# A minibinder for the cell division protein ZapA

The target was ZapA from Sporomusaceae.

Target sequence: MNEKKHKVTVEIFGETYCLKSDVKLEKVIAIAAEVDSRMKTIAQKNLRLSPGKVAVLAALNIAEAYLDLEQNYKQLIRMVEEEK

Starting binder: SNLSGAGRMSEKSAERILKTLEKILEQLEQSGITPDELRDALYRMLELLARNGFEDEAEIIKDKFDSGKYSVADVAKEAIRLMEKYLKRVRSQ

The predicted pose of the binder on its target:
């Protein structure tokens, strides 16, 4: 009987968000911390960007990291399967 | 059992797999992003290692992965270590 979403409050780049999630509290906190860290790094390197542009660049950064990793683990699966 | 003759990886294949594992580990250390399909890839890698002379070590790593004692990065590190052992064995023949 744990199908109910949980309310989680996180702080990201100086703003507070109340989120509903069916994911474990620890994972939600880790996700928010990752986004916060990427936004802070971008802002440190680009002092004149609006917070909205910092967020878009963080999202692009995350998407790139995900797609690059996906390419490599899919390649690993193919190579392992070829060695049946 | 007589495992050594079944499922033998070529040196070239083992080198390619090792390089890919190293890239994955580097990416995990940089970002911490861990897709569910990556877990599947690592389980398949452990099965390959088991077929190539590392059955006992692969089982220990798998048990620690299943229990949460090992992270995805820990498993990748162990897979790299075993692949390096495999390559050393192949190159000495």
């Amino acid at each position: 009987m744990n199908e109910k979403k949980h309310k989680v409050t996180v702080e990201i780049f100086g703003e507070t968000y109340c989120l509903k999630s069916d994911v474990k509290l620890e994972k939600v906190i880790a996700i928010a911390a990752e986004v916060d860290s990427r936004m802070k790094t971008i802002a440190q390197k680009n002092l004149r960007l609006s917070p909205g542009k910092v967020a878009v660049l963080a999202a692009l950064n995350i998407a790139e990291a995900y797609l690059d990793l996906e390419q490599n683990y899919k390649q690993l699966i193919r190579m392992v399967e070829e060695e049946k | 059992s007589n495992l050594s003759g079944a499922g033998r990886m070529s040196e070239k294949s083992a080198e390619r797999i090792l390089k890919t594992l190293e890239k994955i580990l580097e990416q995990l250390e940089q970002s911490g992003i861990t897709p569910d399909e990556l877990r599947d890839a690592l389980y398949r890698m452990l099965e390959l290692l088991a077929r190539n002379g590392f059955e006992d070590e692969a089982e220990i790593i798998k048990d620690k992965f299943d229990s949460g004692k090992y992270s995805v990065a820990d498993v990748a590190k162990e897979a790299i270590r075993l692949m390096e052992k495999y390559l050393k064995r192949v190159r000495s023949q």

All structures and outcomes here were inferred by computation, not measured.

## Along the first two helices

The first variant combined M9Q and L38H. Binder M9 had rested against target E83, and L38, in helix 2, against target L69 and Y73. The variant scored far below the starting design. Q9 found no lasting partner, while H38 touched target E70 and Y73 but not L69, suggesting that a polar ring suited this hydrophobic patch poorly.

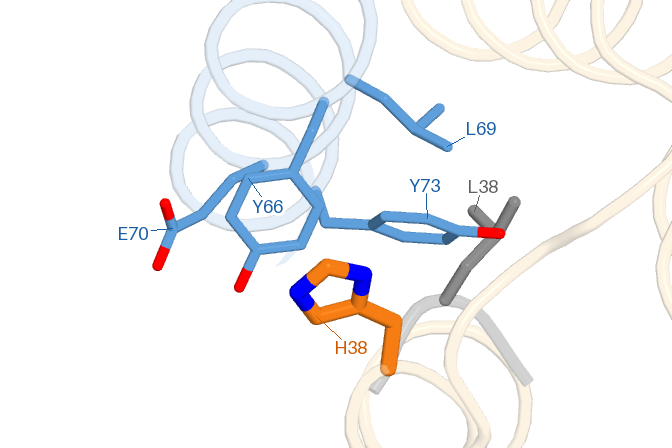
L38H near target L69, E70 and Y73, with the old side chain gray, the new one orange and target residues blue, as in all close-ups. Throughout, dashed lines are the polar contacts of just the one model drawn; the text goes by what most predictions agree on, which may be fewer bonds.

R16Q, L21K and Q27A altered helix 1, where R16 had touched target M79, L21 had met L76, and Q27 had contacted L69 and hydrogen-bonded to N72 and the D68 backbone. This variant came out far behind in the prediction, with no reliable placement. A charge beside target L76 or the removal of the hydrogen-bonding amide could each have contributed.

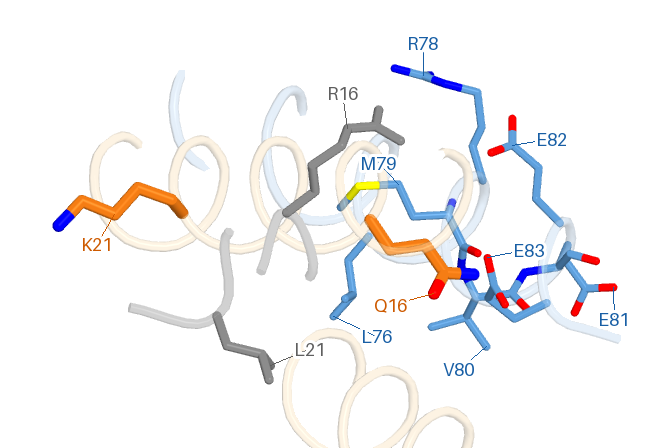
L21K and R16Q, overlaid on the earlier pose near target L76, M79 and E82.

Next came M9R, L38Y and R44H. Besides the M9 and L38 contacts, these involved binder R44, which lay against target I77 and formed a salt bridge with E81. Predicted binding was far worse, and the arrangement was uncertain. Histidine, shorter and mostly neutral, would be unlikely to preserve that bridge.

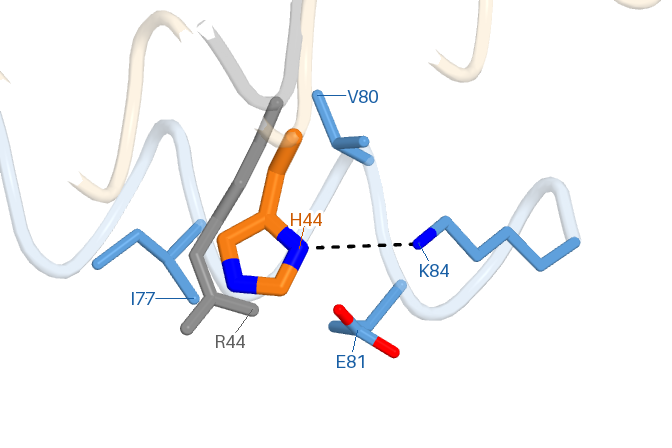
R44H beside target I77 and E81.

## The connecting loop and its flanks

L21V shortened the side chain facing target L76, while I33E replaced a loop residue nestled against target A65 and Y66. The pair scored below the starting design. V21 still reached L76, but E33 traded its packing for a salt bridge with target K27. An exposed ion pair was probably poor compensation for hydrophobic burial.

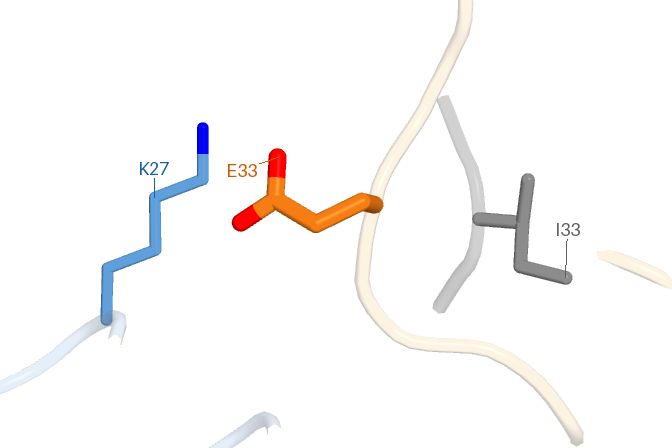
I33E and target K27, with the old binder overlaid on the new pose.

S31P, R44M and R51A followed. Binder S31 had only grazed target E34, R38 and A65, R44 had paired with E81, and R51 had touched K84. The variant fell far behind in the prediction and had no dependable binding mode. Methionine could not supply the salt bridge, and proline may have constrained the loop.

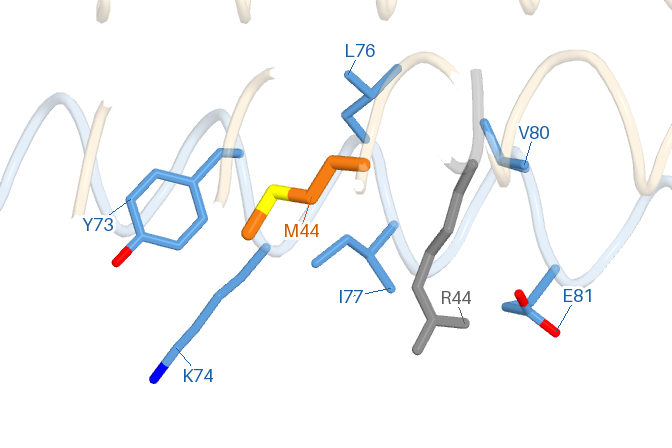
R44M, overlaid on the earlier pose near target I77 and E81.

L38K and L42F changed helix 2, where L38 met target L69 and Y73 and L42 had no regular target partner. The result scored far below the start, without a convincing docked structure. Lysine would bring charge to a hydrophobic patch, while phenylalanine might disturb the binder's own packing.

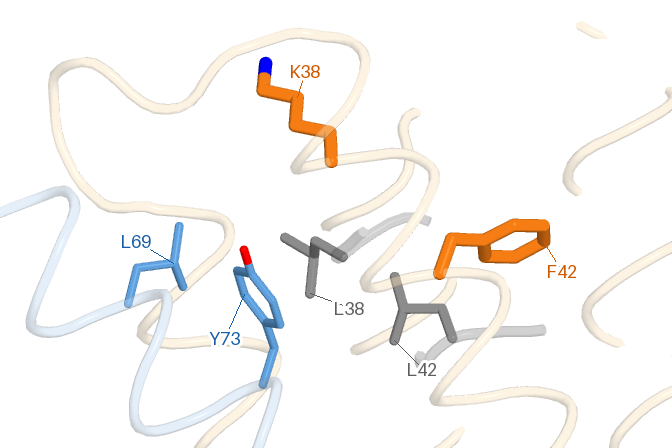
L38K and L42F, overlaid on the earlier pose near target L69 and Y73.

S13L, I33L and L38Y replaced a hydrogen bond to target E83, packing against A65 and Y66, and packing against L69 and Y73, respectively. The variant was predicted to bind worse. L13 touched target M79 and E83, Y38 met E70 and Y73, and L33 merely brushed E34. Even an isomer failed to keep the contacts of binder I33, so shape probably mattered there.

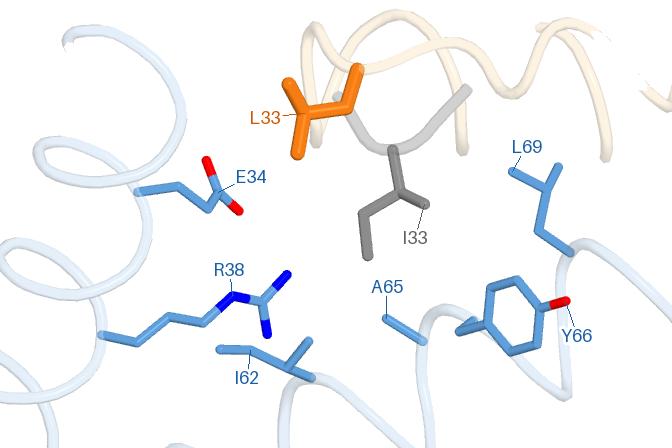
I33L near target E34, A65 and Y66.

S13E and S31I replaced two serines, one bonded to target E83 and the other at the fringe of E34, R38 and A65. The variant scored about level with the start, which remained the current lead. E13 placed like charges together at target E83, while binder I31 reached A65 and L69 as neighboring residues lost contact with them. Gains and losses may have cancelled.

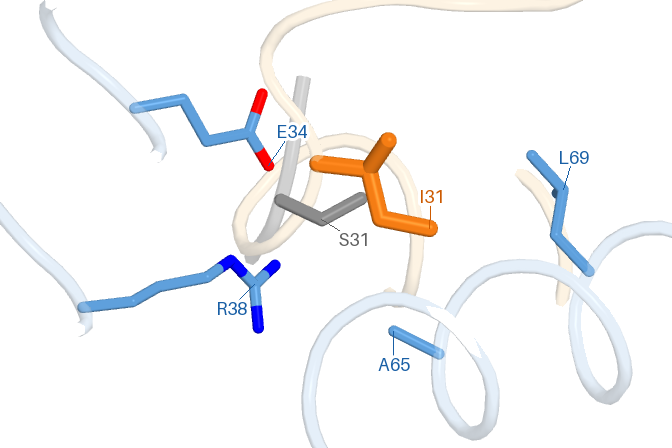
S31I beside target A65 and L69.

S31A, E37D and R44Y involved the lightly engaged loop serine, a glutamate touching target Y73 near the like charge of E70, and the arginine paired with E81. This combination came out far behind in the prediction. A31 remained peripheral, D37 kept Y73, and Y44 kept I77 but lacked the salt bridge, a plausible main cost.

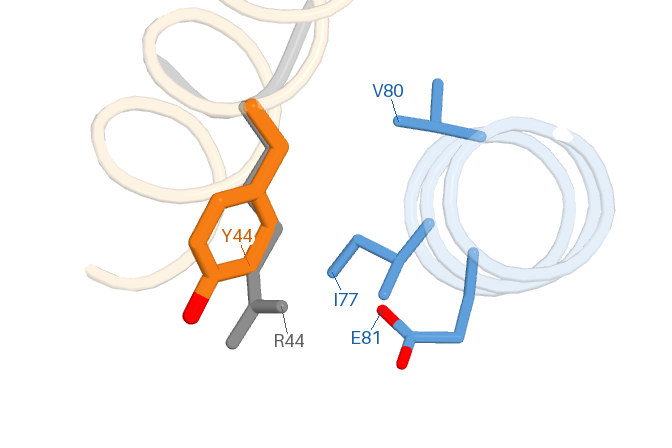
R44Y near target I77, V80 and E81.

G32V, L38A and S67E came next. Neither G32 in the loop nor S67 in helix 3 had a steady target partner, whereas L38 touched target L69 and Y73. The variant was predicted to bind better and became the current lead, carrying all three mutations forward. V32 lay against target A30 and I31, its backbone hydrogen-bonded to E34, and binder S31 also bonded to E34. A38 kept only Y73, and E67 made no lasting contact. Anchoring the loop may have helped, with the smaller alanine allowing it to settle, but no mutation was tested alone.

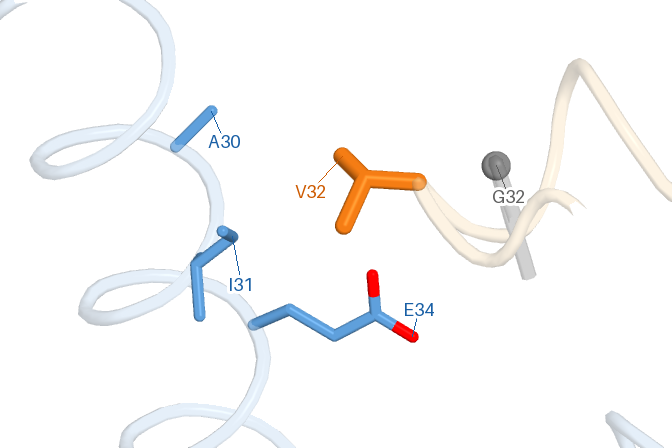
G32V beside target A30, I31 and E34.

## The faces opposite ZapA's last helix

S13E and R16E made helix 1 more acidic where it had bonded to target E83 and touched M79. The variant scored far below the current lead. E13 sat close to E83, and E16 nearly lost M79. Since S13E had been tolerated in another combination, suspicion fell on R16E, or on the two charges together near the target's acidic end.

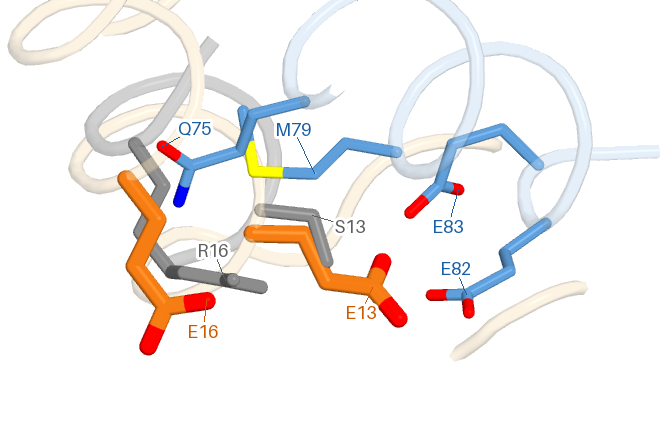
R16E and S13E near target M79, E82 and E83.

I17V, I24S and L48F altered three hydrophobic contacts: I17 with target M79, I24 with L69, N72, Y73 and L76, and L48 with V80 and E83. Predicted binding was far worse, and no trustworthy pose emerged. Serine in place of the central isoleucine probably left a cavity, although the other mutations may have added to the damage.

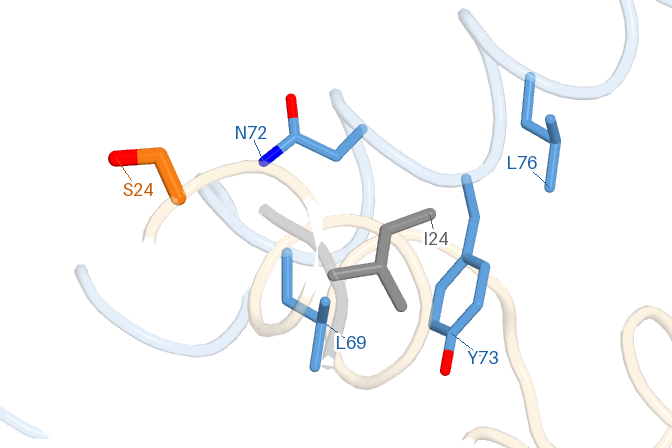
I24S, overlaid on the earlier pose near target L69, N72, Y73 and L76.

P35V and D40P removed one proline and introduced another. Binder P35 had touched target Y66, L69, E70 and Y73, while D40, in helix 2, had scarcely reached I77. The pair came out ahead in the prediction, and both mutations entered the current lead. V35 kept the same partners and P40 had none, while binder E37 regained target Y73 and R44 added packing against E81. These small shifts did not clearly explain the gain, which may have reflected backbone geometry.

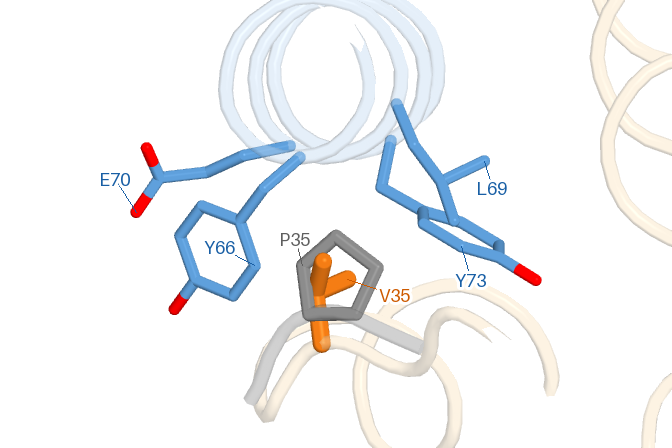
P35V among target Y66, L69, E70 and Y73.

I33F, A38L and V72H enlarged three side chains. Binder I33 had met target A65 and Y66, A38 had rested on Y73, and V72, in helix 4, had just grazed Y73. The variant scored far below the current lead. F33 moved to target E34 and I62, L38 hardly touched Y73, and H72 had no steady partner. The extra bulk may have displaced the loop, as binder V35 and E37 both lost target E70.

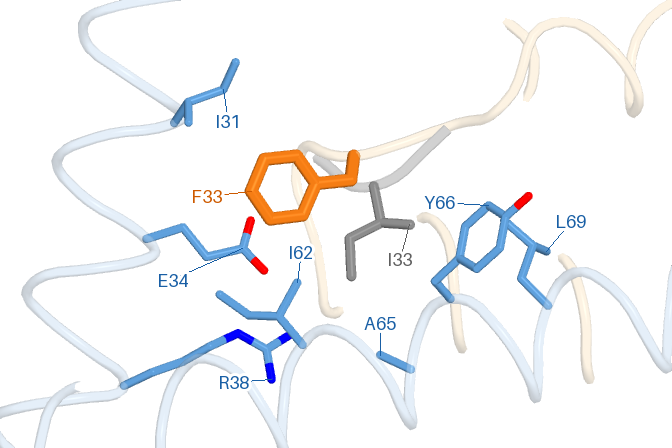
I33F near target E34, I62, A65 and Y66.

E37H and L48W put rings in helix 2, where E37 had touched target E70, Y73 and K74, and L48 had met V80 and E83. The variant was predicted to bind far worse. H37 hydrogen-bonded to target Y66 and Y73, but W48 kept only V80, and binder I33 lost A65 and Y66. Relieving the like-charge pairing with E70 apparently did not offset the disturbed packing.

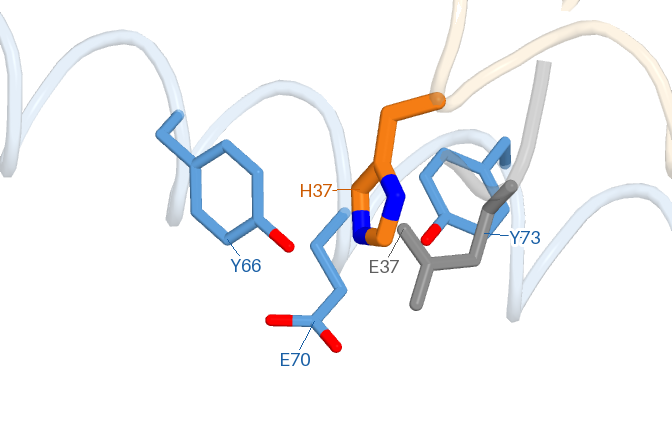
E37H near target Y66, E70 and Y73, with the old binder overlaid on the new pose.

## The loop tip and the helical contacts

T20A, V32P and M45V followed. Binder T20 had touched target L76 and M79, V32 had engaged A30, I31 and E34, and M45 had skimmed L76 and V80. The variant came out far behind in the prediction. A20 kept only M79 and V45 reached L76, but P32 disengaged and binder S31 lost its bond to E34. Proline has no backbone NH and restricts the chain, which may have undone the loop's attachment.

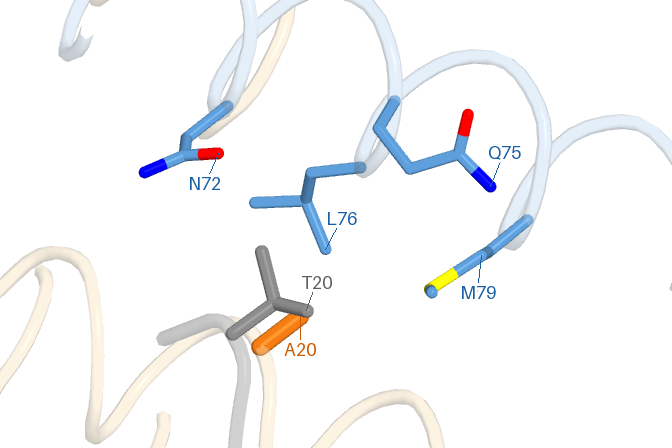
T20A near target L76 and M79.

S31T, V32N and V35M changed the loop, where S31 bonded to target E34, V32 engaged A30, I31 and E34, and V35 met Y66, L69, E70 and Y73. The variant scored below the current lead. M35 retained those partners, but T31 lost the hydrogen bond, and N32 bonded to E34 without valine's packing. Polar bonding alone seemed insufficient at position 32.

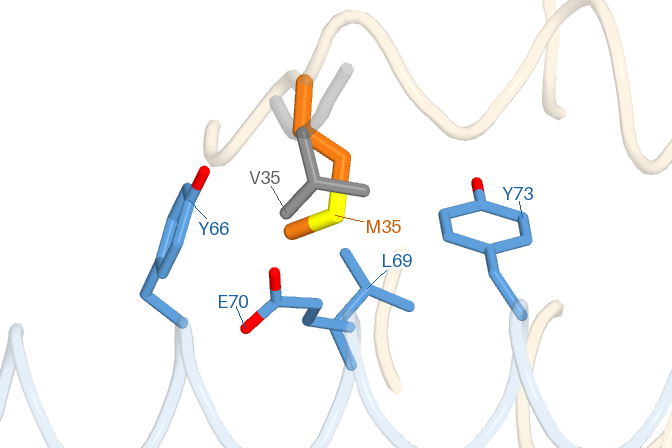
V35M among target Y66, L69, E70 and Y73.

R16K and R44F replaced the arginine touching target M79 and the one engaging I77 and E81. Predicted binding was far worse, with no credible placement. Lysine preserved the charge at 16, whereas phenylalanine could not pair with E81, making R44F the likelier cause, though neither was isolated.

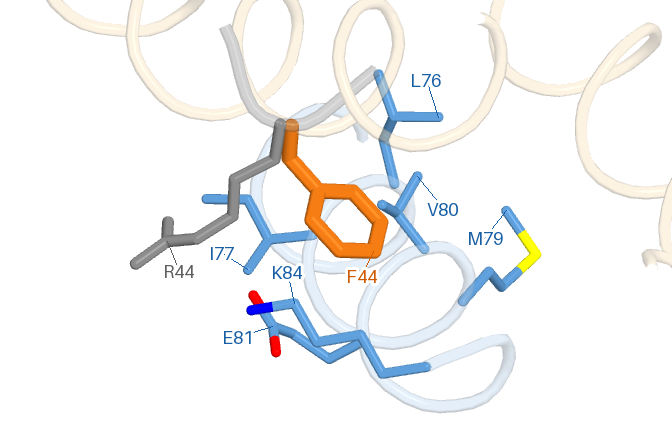
R44F, overlaid on the earlier pose near target I77 and E81.

## The complete interface

The best design carried G32V, P35V, L38A, D40P and S67E. It scored far above the start and had a confidently predicted interface.

Final binder: SNLSGAGRMSEKSAERILKTLEKILEQLEQSVITVDEARPALYRMLELLARNGFEDEAEIIKDKFDEGKYSVADVAKEAIRLMEKYLKRVRSQ

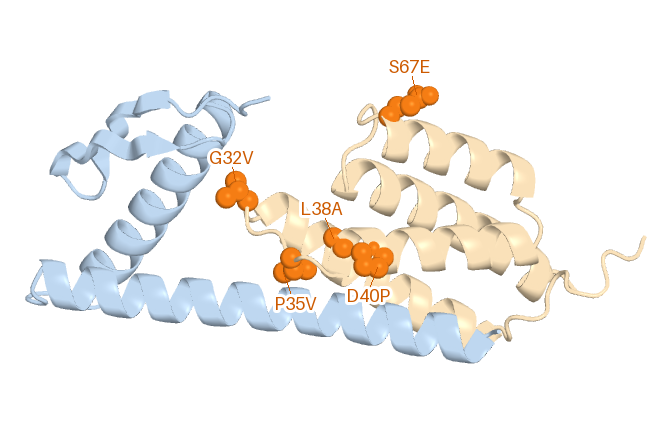
The final complex, with the target pale blue, the binder pale orange and the changed side chains as orange spheres.

Although mutations were always tested in groups, the predictions favored a hydrophobic strip along ZapA's last helix: binder I17, T20, L21 and I24 against target Y73, L76 and M79, with A41 and L48 against I77 and V80. The loop did best with branched aliphatic residues: V32 at target A30 and I31, I33 at A65 and Y66, and V35 at Y66, L69 and Y73. A small alanine at binder position 38 suited that loop.

The favored polar contacts joined binder S31 and the V32 backbone to target E34, Q27 to N72, S13 to E83, and R44 to E81. Every variant replacing R44 or R16 scored far lower. The predictions argued against bulky or polar residues at binder position 38, aromatic rings at 33 and 48, proline at 32, added acidity at both 13 and 16, and trading hydrophobic packing for new polar bonds.